# Side-chain recognition between an antibody Fv and a bacteriohemerythrin

The starting design was an antibody Fv modelled against a helical face of bacteriohemerythrin from *Aneurinibacillus*.

Target: MSEEITKVEFTDDLYTGIEFVDDQHRQLIDRINMLLDAIQQNDEEFIEDTVGYVLQYTLFHFKSEENVMMRSLYEEFEMHRDQHSIFIKKMFALKMEIEESGITQALVQTLKKELLEWLIMHIQVQDKKLASIEMEAHL

Starting design: VH: QVQLVQSGAEVKKPGSSVKVSCEASGVRFRFLALSWVRQAPGQGLEWMGGISVRYGTTNYAQKFQGRVTITADGLTSTVYMELSRLRSEDTAVYFCARTPEAGRGFIGFLIIWGQGTMVTVSA VL: DIQMTQSPSSLSASVGDRVTITCRASQSIGSALNWYQQKPGKAPSLLIFSADILESGVPSRFSGSGSGTDFTLTISSLQPEDFATYYCQQYFNGPLTFGQGTKVEIK

Modelled complex:
């Protein structure tokens, strides 16, 4: 109730300064908002569709970030990669449950709290740190 | 529990076609996504292509483009793989394998495998 | 296409040994790598996905590591049931491609 997310905005404080990362964050936020809309409408088929879109784009986004971190020898790579691994494991477990048994109220709550809130925080905190890699070069 | 049950072994002549079936249970068929992977005797694994039932989309390895066709039948919960213009080097065990369905994309995690179908191509 | 090269092609080991199998991708794939185990006469089974995540029911003696181009599968203490062929497989881009396999044999 007091923690219900209904829409996510791409605000100025989310910019990393890495153009393709910022573009991917915009695309990911759009897909998160589609899923939030589907949940608000209580439209089971739309929820099932949009979970797939979020999963596909998140995996693509994580691969892209990991490539950047690897090429740049990013110091916190292992920690950042571990966060991606935890999310992938949880997301796949939920996706398998949907494919076999469908949507339940408990699953929807897990999806919002465990996945969507985590993705938003990950973008705001961990991905923001990538700004130090290229375009934020020190003197 | 998800199960994939494949059709039985086949012996074919060069130049002919083979159609292998993979019947799925324990999953809502419209959310099924499958890959087909083959293994020649004593050899490794080779991905041939896949299908997302929900979107009717197929993706084929370039090596098999033009020879392989993957189709789905919702009435029987069965996916088919047809390979045409068979040659002796097509002798292999053919597997279907479940992957997570992800929107209009295709995720290559092969979670559950059918038992395999031996196809022998000989004159 | 992304080429996957495994090393070694085969190895002999005793029960209790630590076994290490490597896999190299022809380009960076992040962590988009799976490992499969195949016992003779059987279908492969998913062992590890996303480089380091164990599939449900897989014993903890199995572990995966690596990212980018170089990946490792480790069996910390080889058991009799672990004699099999192991395949890496990338899912970064289509088409999906497998390593040529590593056969683990009893010494």

Numbering is sequential within each chain. Heavy Arg28, Arg30, Arg54 and Arg98 formed salt bridges with an acidic surface comprising target Glu45, Glu48, Asp49, Glu99 and Glu100. The CDR-H3 loop covered target Phe92 and Met96, while the light chain lay across target Lys63, Glu66, Asn67 and Arg81.

All structures and effects described here were computed, not measured. Each candidate was compared with the parent sequence, the best design up to that point, and succeeded it only if predicted to be better.

## Heavy Arg104 to Leu

Changing heavy Arg104 to Leu was predicted to be harmless, but offered no gain and was not kept. This CDR-H3 arginine had only grazed target Tyr53 and Gln56, and leucine made no lasting contact, suggesting that neither contributed much.

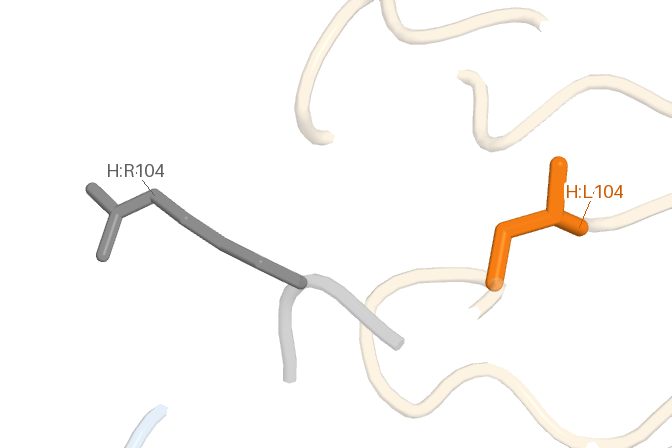
Heavy Arg104 to Leu, with the parent overlaid on the new pose, the old side chain gray and the new orange; target residues, blue in close-ups, are too distant to appear. Only one of the repeated predictions is pictured each time, with dashes for its possible hydrogen bonds; the text follows the consensus of the predictions, so the two can differ.

## Heavy Arg30 to Gly and heavy Arg104 to Ile

Combining heavy Arg30 to Gly with heavy Arg104 to Ile gave a poorer predicted binder, which could not be placed reliably. Heavy Arg30, in CDR-H1, had paired with target Glu45 and Glu48. Losing those salt bridges was the likelier cause, although neither replacement was tested alone.

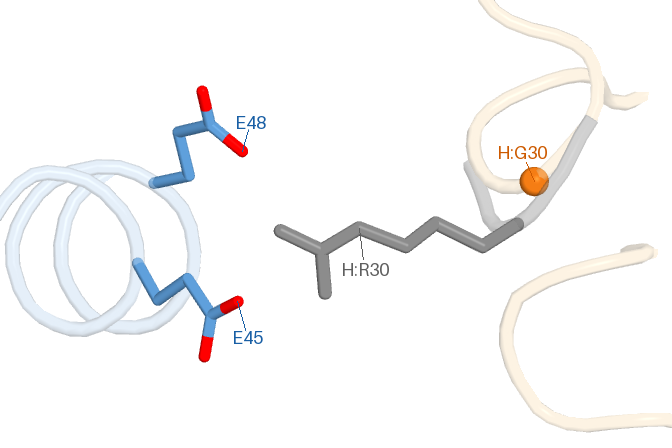
Heavy Arg30 to Gly, with target Glu45 and Glu48.

## Heavy Arg98 to Val and heavy Gly105 to Leu

With heavy Arg98 to Val and heavy Gly105 to Leu, both in CDR-H3, predicted affinity decreased sharply, and no dependable pose emerged. The arginine had bridged target Glu99 and Glu100, while the glycine had skimmed target Gln56. Lost charge pairing, added bulk in the loop, or both may have been responsible.

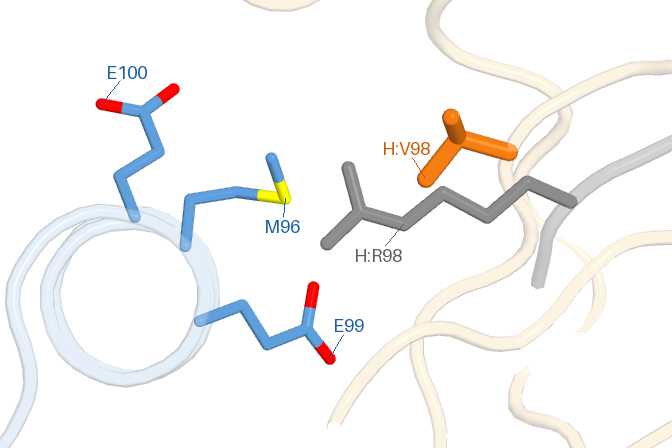
Heavy Arg98 to Val, with target Met96, Glu99 and Glu100.

## Light Ser28 to Gly and light Ser31 to Phe

Light Ser28 to Gly and light Ser31 to Phe, in CDR-L1, were together predicted to stabilize the complex, and both entered the parent sequence. Glycine gave up a hydrogen bond to target Asn67. Phenylalanine exchanged hydrogen bonds with target Glu66 and Arg81 for packing against those residues and target Phe77. The ring plausibly buried enough surface to repay the lost bonds, but the gain could be assigned only to the pair.

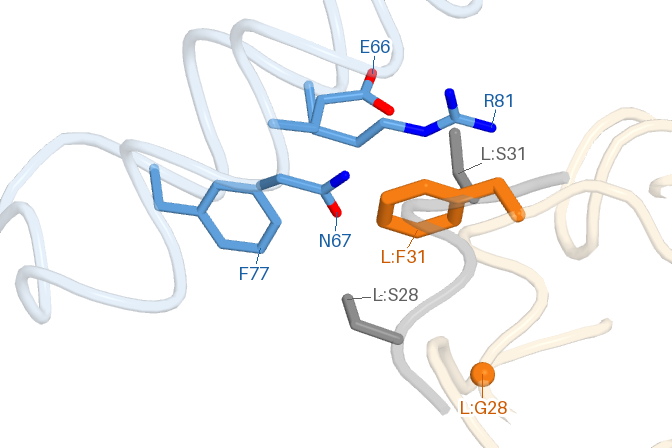
Light Ser28 to Gly and Ser31 to Phe, with target Glu66, Asn67, Phe77 and Arg81.

## Heavy Glu101 to Tyr

The predicted effect of heavy Glu101 to Tyr was strongly negative, leaving the binding mode uncertain. This CDR-H3 glutamate had formed a salt bridge with target Lys95 and backbone hydrogen bonds to target Lys95 and Glu99. Its charge apparently suited the site despite the like charge of Glu99 nearby.

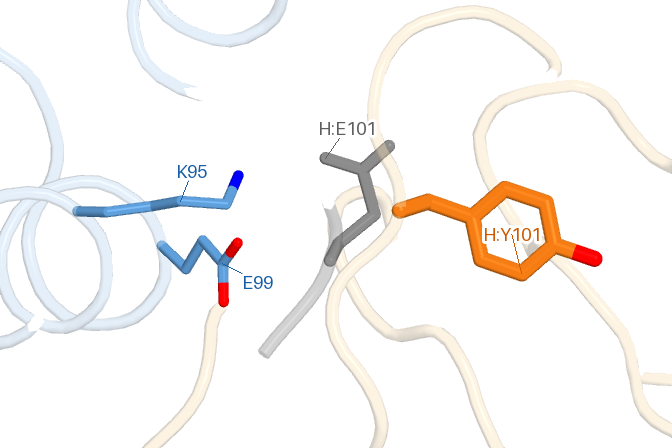
Heavy Glu101 to Tyr, with target Lys95 and Glu99.

## Heavy Arg54 to Asp

Heavy Arg54 to Asp, in CDR-H2, was predicted to destabilize the complex severely. No trustworthy pose was found, but the replacement removed a salt bridge to target Asp49 and probably set a repelling carboxylate against the acidic patch.

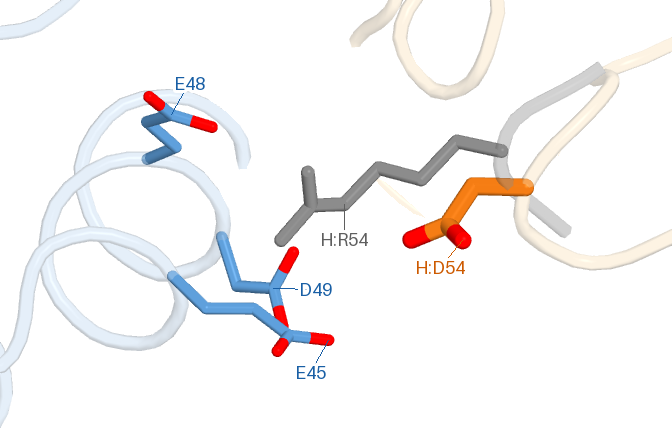
Heavy Arg54 to Asp, with target Glu45, Glu48 and Asp49.

## Heavy Arg28 to Asn

The candidate carrying heavy Arg28 to Asn was a far poorer predicted binder, with no well-defined placement. This CDR-H1 arginine had linked two target segments, pairing with Glu44 and Glu48 and hydrogen bonding to the backbone of Ile98 and Glu99. Asparagine presumably lacked the reach and charge to span them.

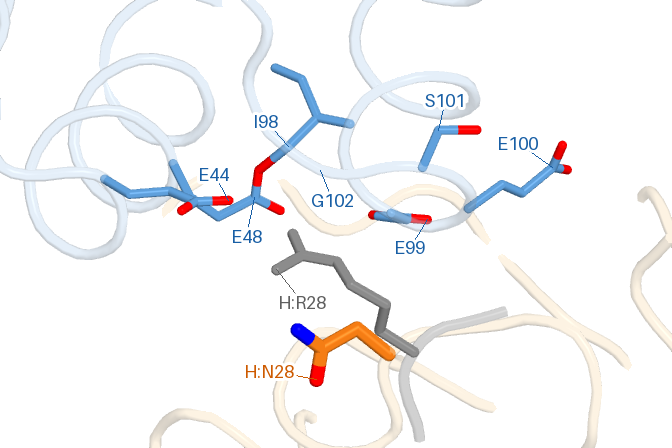
Heavy Arg28 to Asn, with target Glu44, Glu48 and Ile98 through Gly102.

## Heavy Arg54 to His

Predicted affinity decreased steeply with heavy Arg54 to His, and the pose was unresolved. Histidine, shorter and mostly neutral, was an unlikely substitute in the salt bridge to target Asp49. Repulsion was therefore not needed to explain a loss at this position.

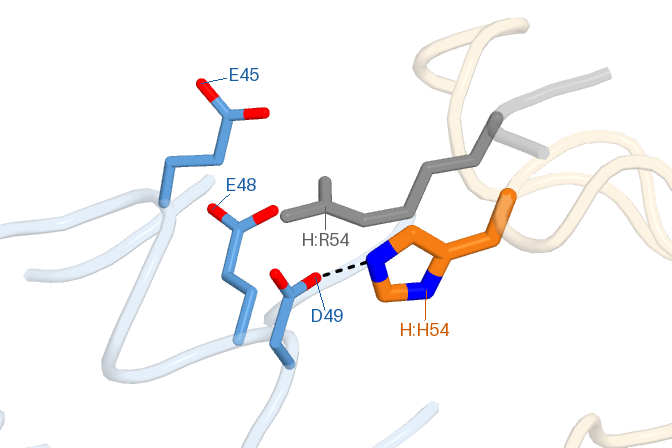
Heavy Arg54 to His, with target Glu45, Glu48 and Asp49.

## Heavy Arg54 to Tyr

Heavy Arg54 to Tyr was predicted to be very harmful, again without a reliable pose. Tyrosine offered size and a hydrogen bond donor, but no charge for target Asp49. All three replacements pointed to a need for a cation here.

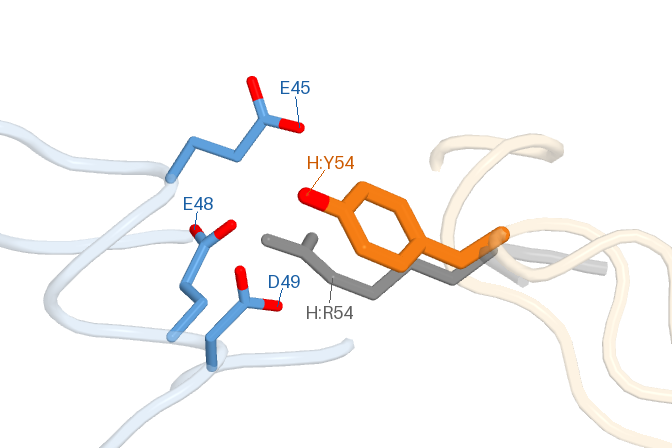
Heavy Arg54 to Tyr, overlaid on the parent's pose, with target Glu45, Glu48 and Asp49.

## Light Ile29 to Asp

Light Ile29 to Asp had a positive predicted effect and was carried forward. The CDR-L1 isoleucine had made no persistent contact, whereas aspartate rested against target Lys63 and hydrogen bonded to target Asn67. A carboxylate probably complemented the lysine's charge and the asparagine's amide better than a hydrocarbon could.

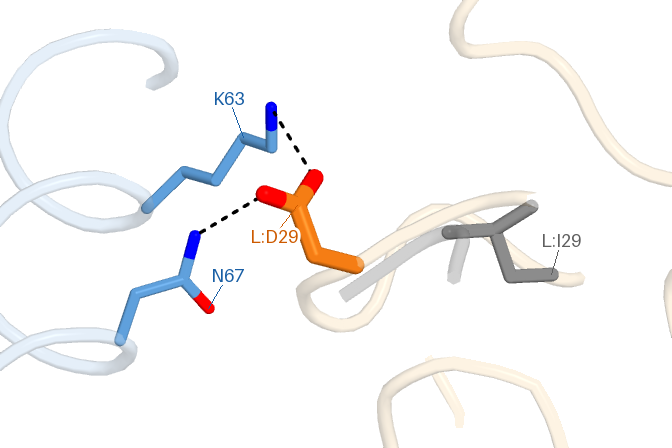
Light Ile29 to Asp, with target Lys63 and Asn67.

## Heavy Phe31 to Arg

With heavy Phe31 to Arg, predicted affinity increased, and this candidate became the parent sequence. The CDR-H1 phenylalanine had lain against target Glu48 and Glu99 without offsetting their charge. Arginine kept that packing and added salt bridges to target Glu45, Glu48 and Asp49. These apparently outweighed the bridges lost from heavy Arg28 to target Glu44 and from heavy Arg54 to target Glu48.

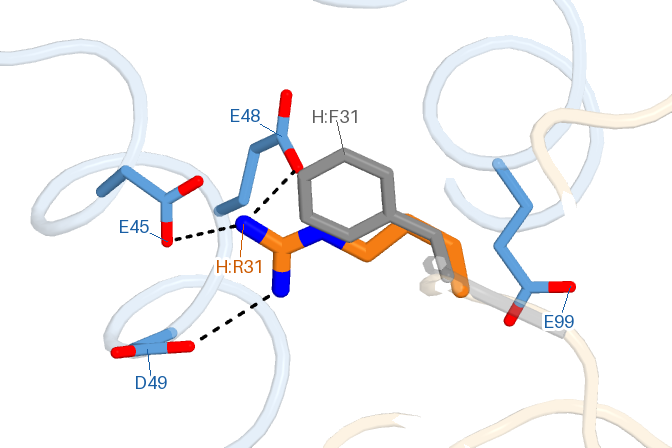
Heavy Phe31 to Arg, with target Glu45, Glu48, Asp49 and Glu99.

## Heavy Gly105 to Phe and light Gly30 to Val

Together, heavy Gly105 to Phe and light Gly30 to Val were predicted to be harmful. Phenylalanine reached target Gln56, and the valine backbone, in CDR-L1, hydrogen bonded to target Lys63. However, light Asp29, heavy Arg30 and heavy Arg31 lost salt bridges to target Lys63, Glu45 and Asp49, respectively. The new contacts seemingly did not cover that cost.

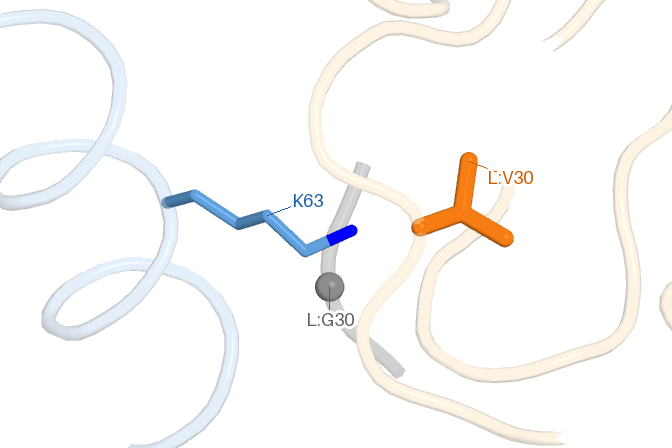
Light Gly30 to Val beside target Lys63, with the parent overlaid on the new pose.

## Heavy Gly26 to Leu

Heavy Gly26 to Leu produced a much poorer predicted binder. The glycine had only brushed target Glu100, and leucine found no steady partner. Next to it, heavy Val27 lost contact with target Glu99 and Glu100, and heavy Arg28 lost its backbone hydrogen bond to Glu99. Glycine may have permitted the CDR-H1 shape that positioned these neighbours.

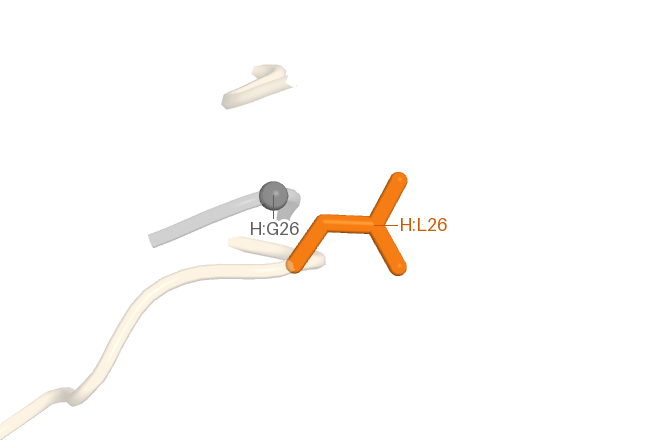
Heavy Gly26 to Leu, with no target residue near enough to draw.

## Heavy Pro100 to Phe and heavy Glu101 to Trp

Pairing heavy Pro100 to Phe with heavy Glu101 to Trp was predicted to destabilize the complex. Phenylalanine retained proline's contacts with target Phe92 and Met96 and added Lys95. Tryptophan kept a backbone hydrogen bond to that lysine but lost the salt bridge. This echoed the tyrosine result at heavy position 101, although the two CDR-H3 replacements could not be separated.

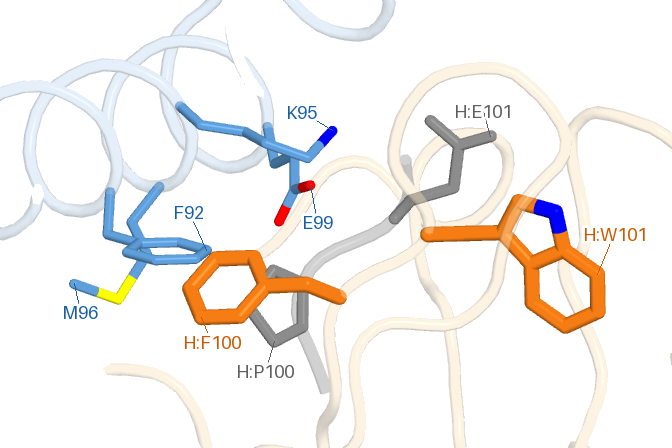
Heavy Pro100 to Phe and Glu101 to Trp, with target Phe92, Lys95, Met96 and Glu99.

## Heavy Pro100 to Ser and light Ser50 to Asp

The joint predicted effect of heavy Pro100 to Ser and light Ser50 to Asp was negative. The new serine still touched target Phe92 but no longer Met96. In CDR-L2, aspartate traded hydrogen bonding with target Arg81 for Ser85. Heavy Glu101 also lost its salt bridge to target Lys95, and any of these changes could have contributed.

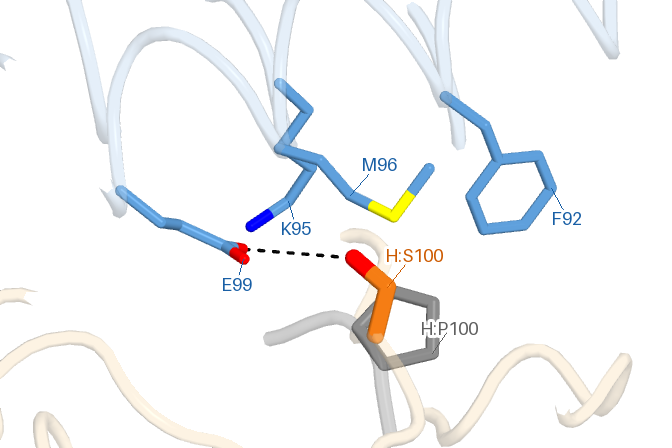
Heavy Pro100 to Ser, with target Phe92, Lys95, Met96 and Glu99.

## Heavy Ile111 to Leu

Heavy Ile111 to Leu, in CDR-H3, greatly decreased predicted affinity. Both isomers lay against target Met96, and only a hydrogen bond between light Asp52 and target Ser85 disappeared. The contacts did not explain so large an effect.

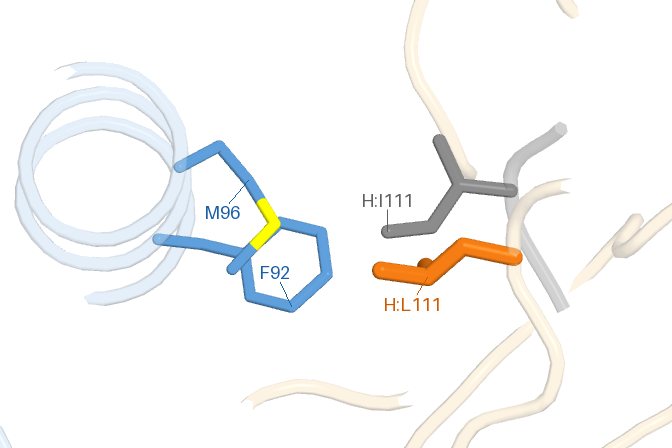
Heavy Ile111 to Leu, with target Phe92 and Met96.

## The resulting design and the target's preferences

The best design carried light Ser28 to Gly, Ile29 to Asp and Ser31 to Phe, together with heavy Phe31 to Arg. It was a far better predicted binder than the start, although its interface was modelled with only moderate confidence.

Final design: VH: QVQLVQSGAEVKKPGSSVKVSCEASGVRFRRLALSWVRQAPGQGLEWMGGISVRYGTTNYAQKFQGRVTITADGLTSTVYMELSRLRSEDTAVYFCARTPEAGRGFIGFLIIWGQGTMVTVSA VL: DIQMTQSPSSLSASVGDRVTITCRASQGDGFALNWYQQKPGKAPSLLIFSADILESGVPSRFSGSGSGTDFTLTISSLQPEDFATYYCQQYFNGPLTFGQGTKVEIK

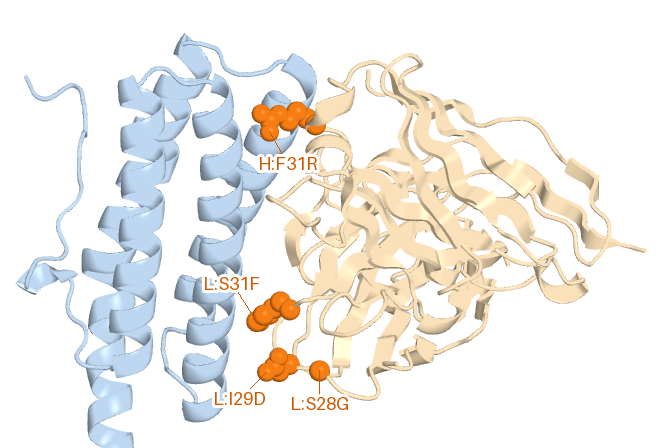
The final complex, with the target pale blue, the binder pale orange and side chains that differ from the start as orange spheres.

The predictions favored arginines at heavy positions 28, 31 and 54, facing target Glu45, Glu48 and Asp49. Paired replacements suggested keeping heavy Arg30 and Arg98 too. Carboxylates were preferred opposite the target's lysines: heavy Glu101 for Lys95 and light Asp29 for Lys63. Nonpolar packing came from heavy Pro100 and Ile111 over the target's Phe92 and Met96 patch, and from light Phe31, favored together with light Gly28, against target Met70 and Phe77.

The predictions disfavored neutralizing or reversing the paired charges, placing aromatics at heavy position 101, and adding bulk at loop glycines, most clearly heavy Gly26. At heavy position 111, even leucine was a poor predicted substitute for isoleucine.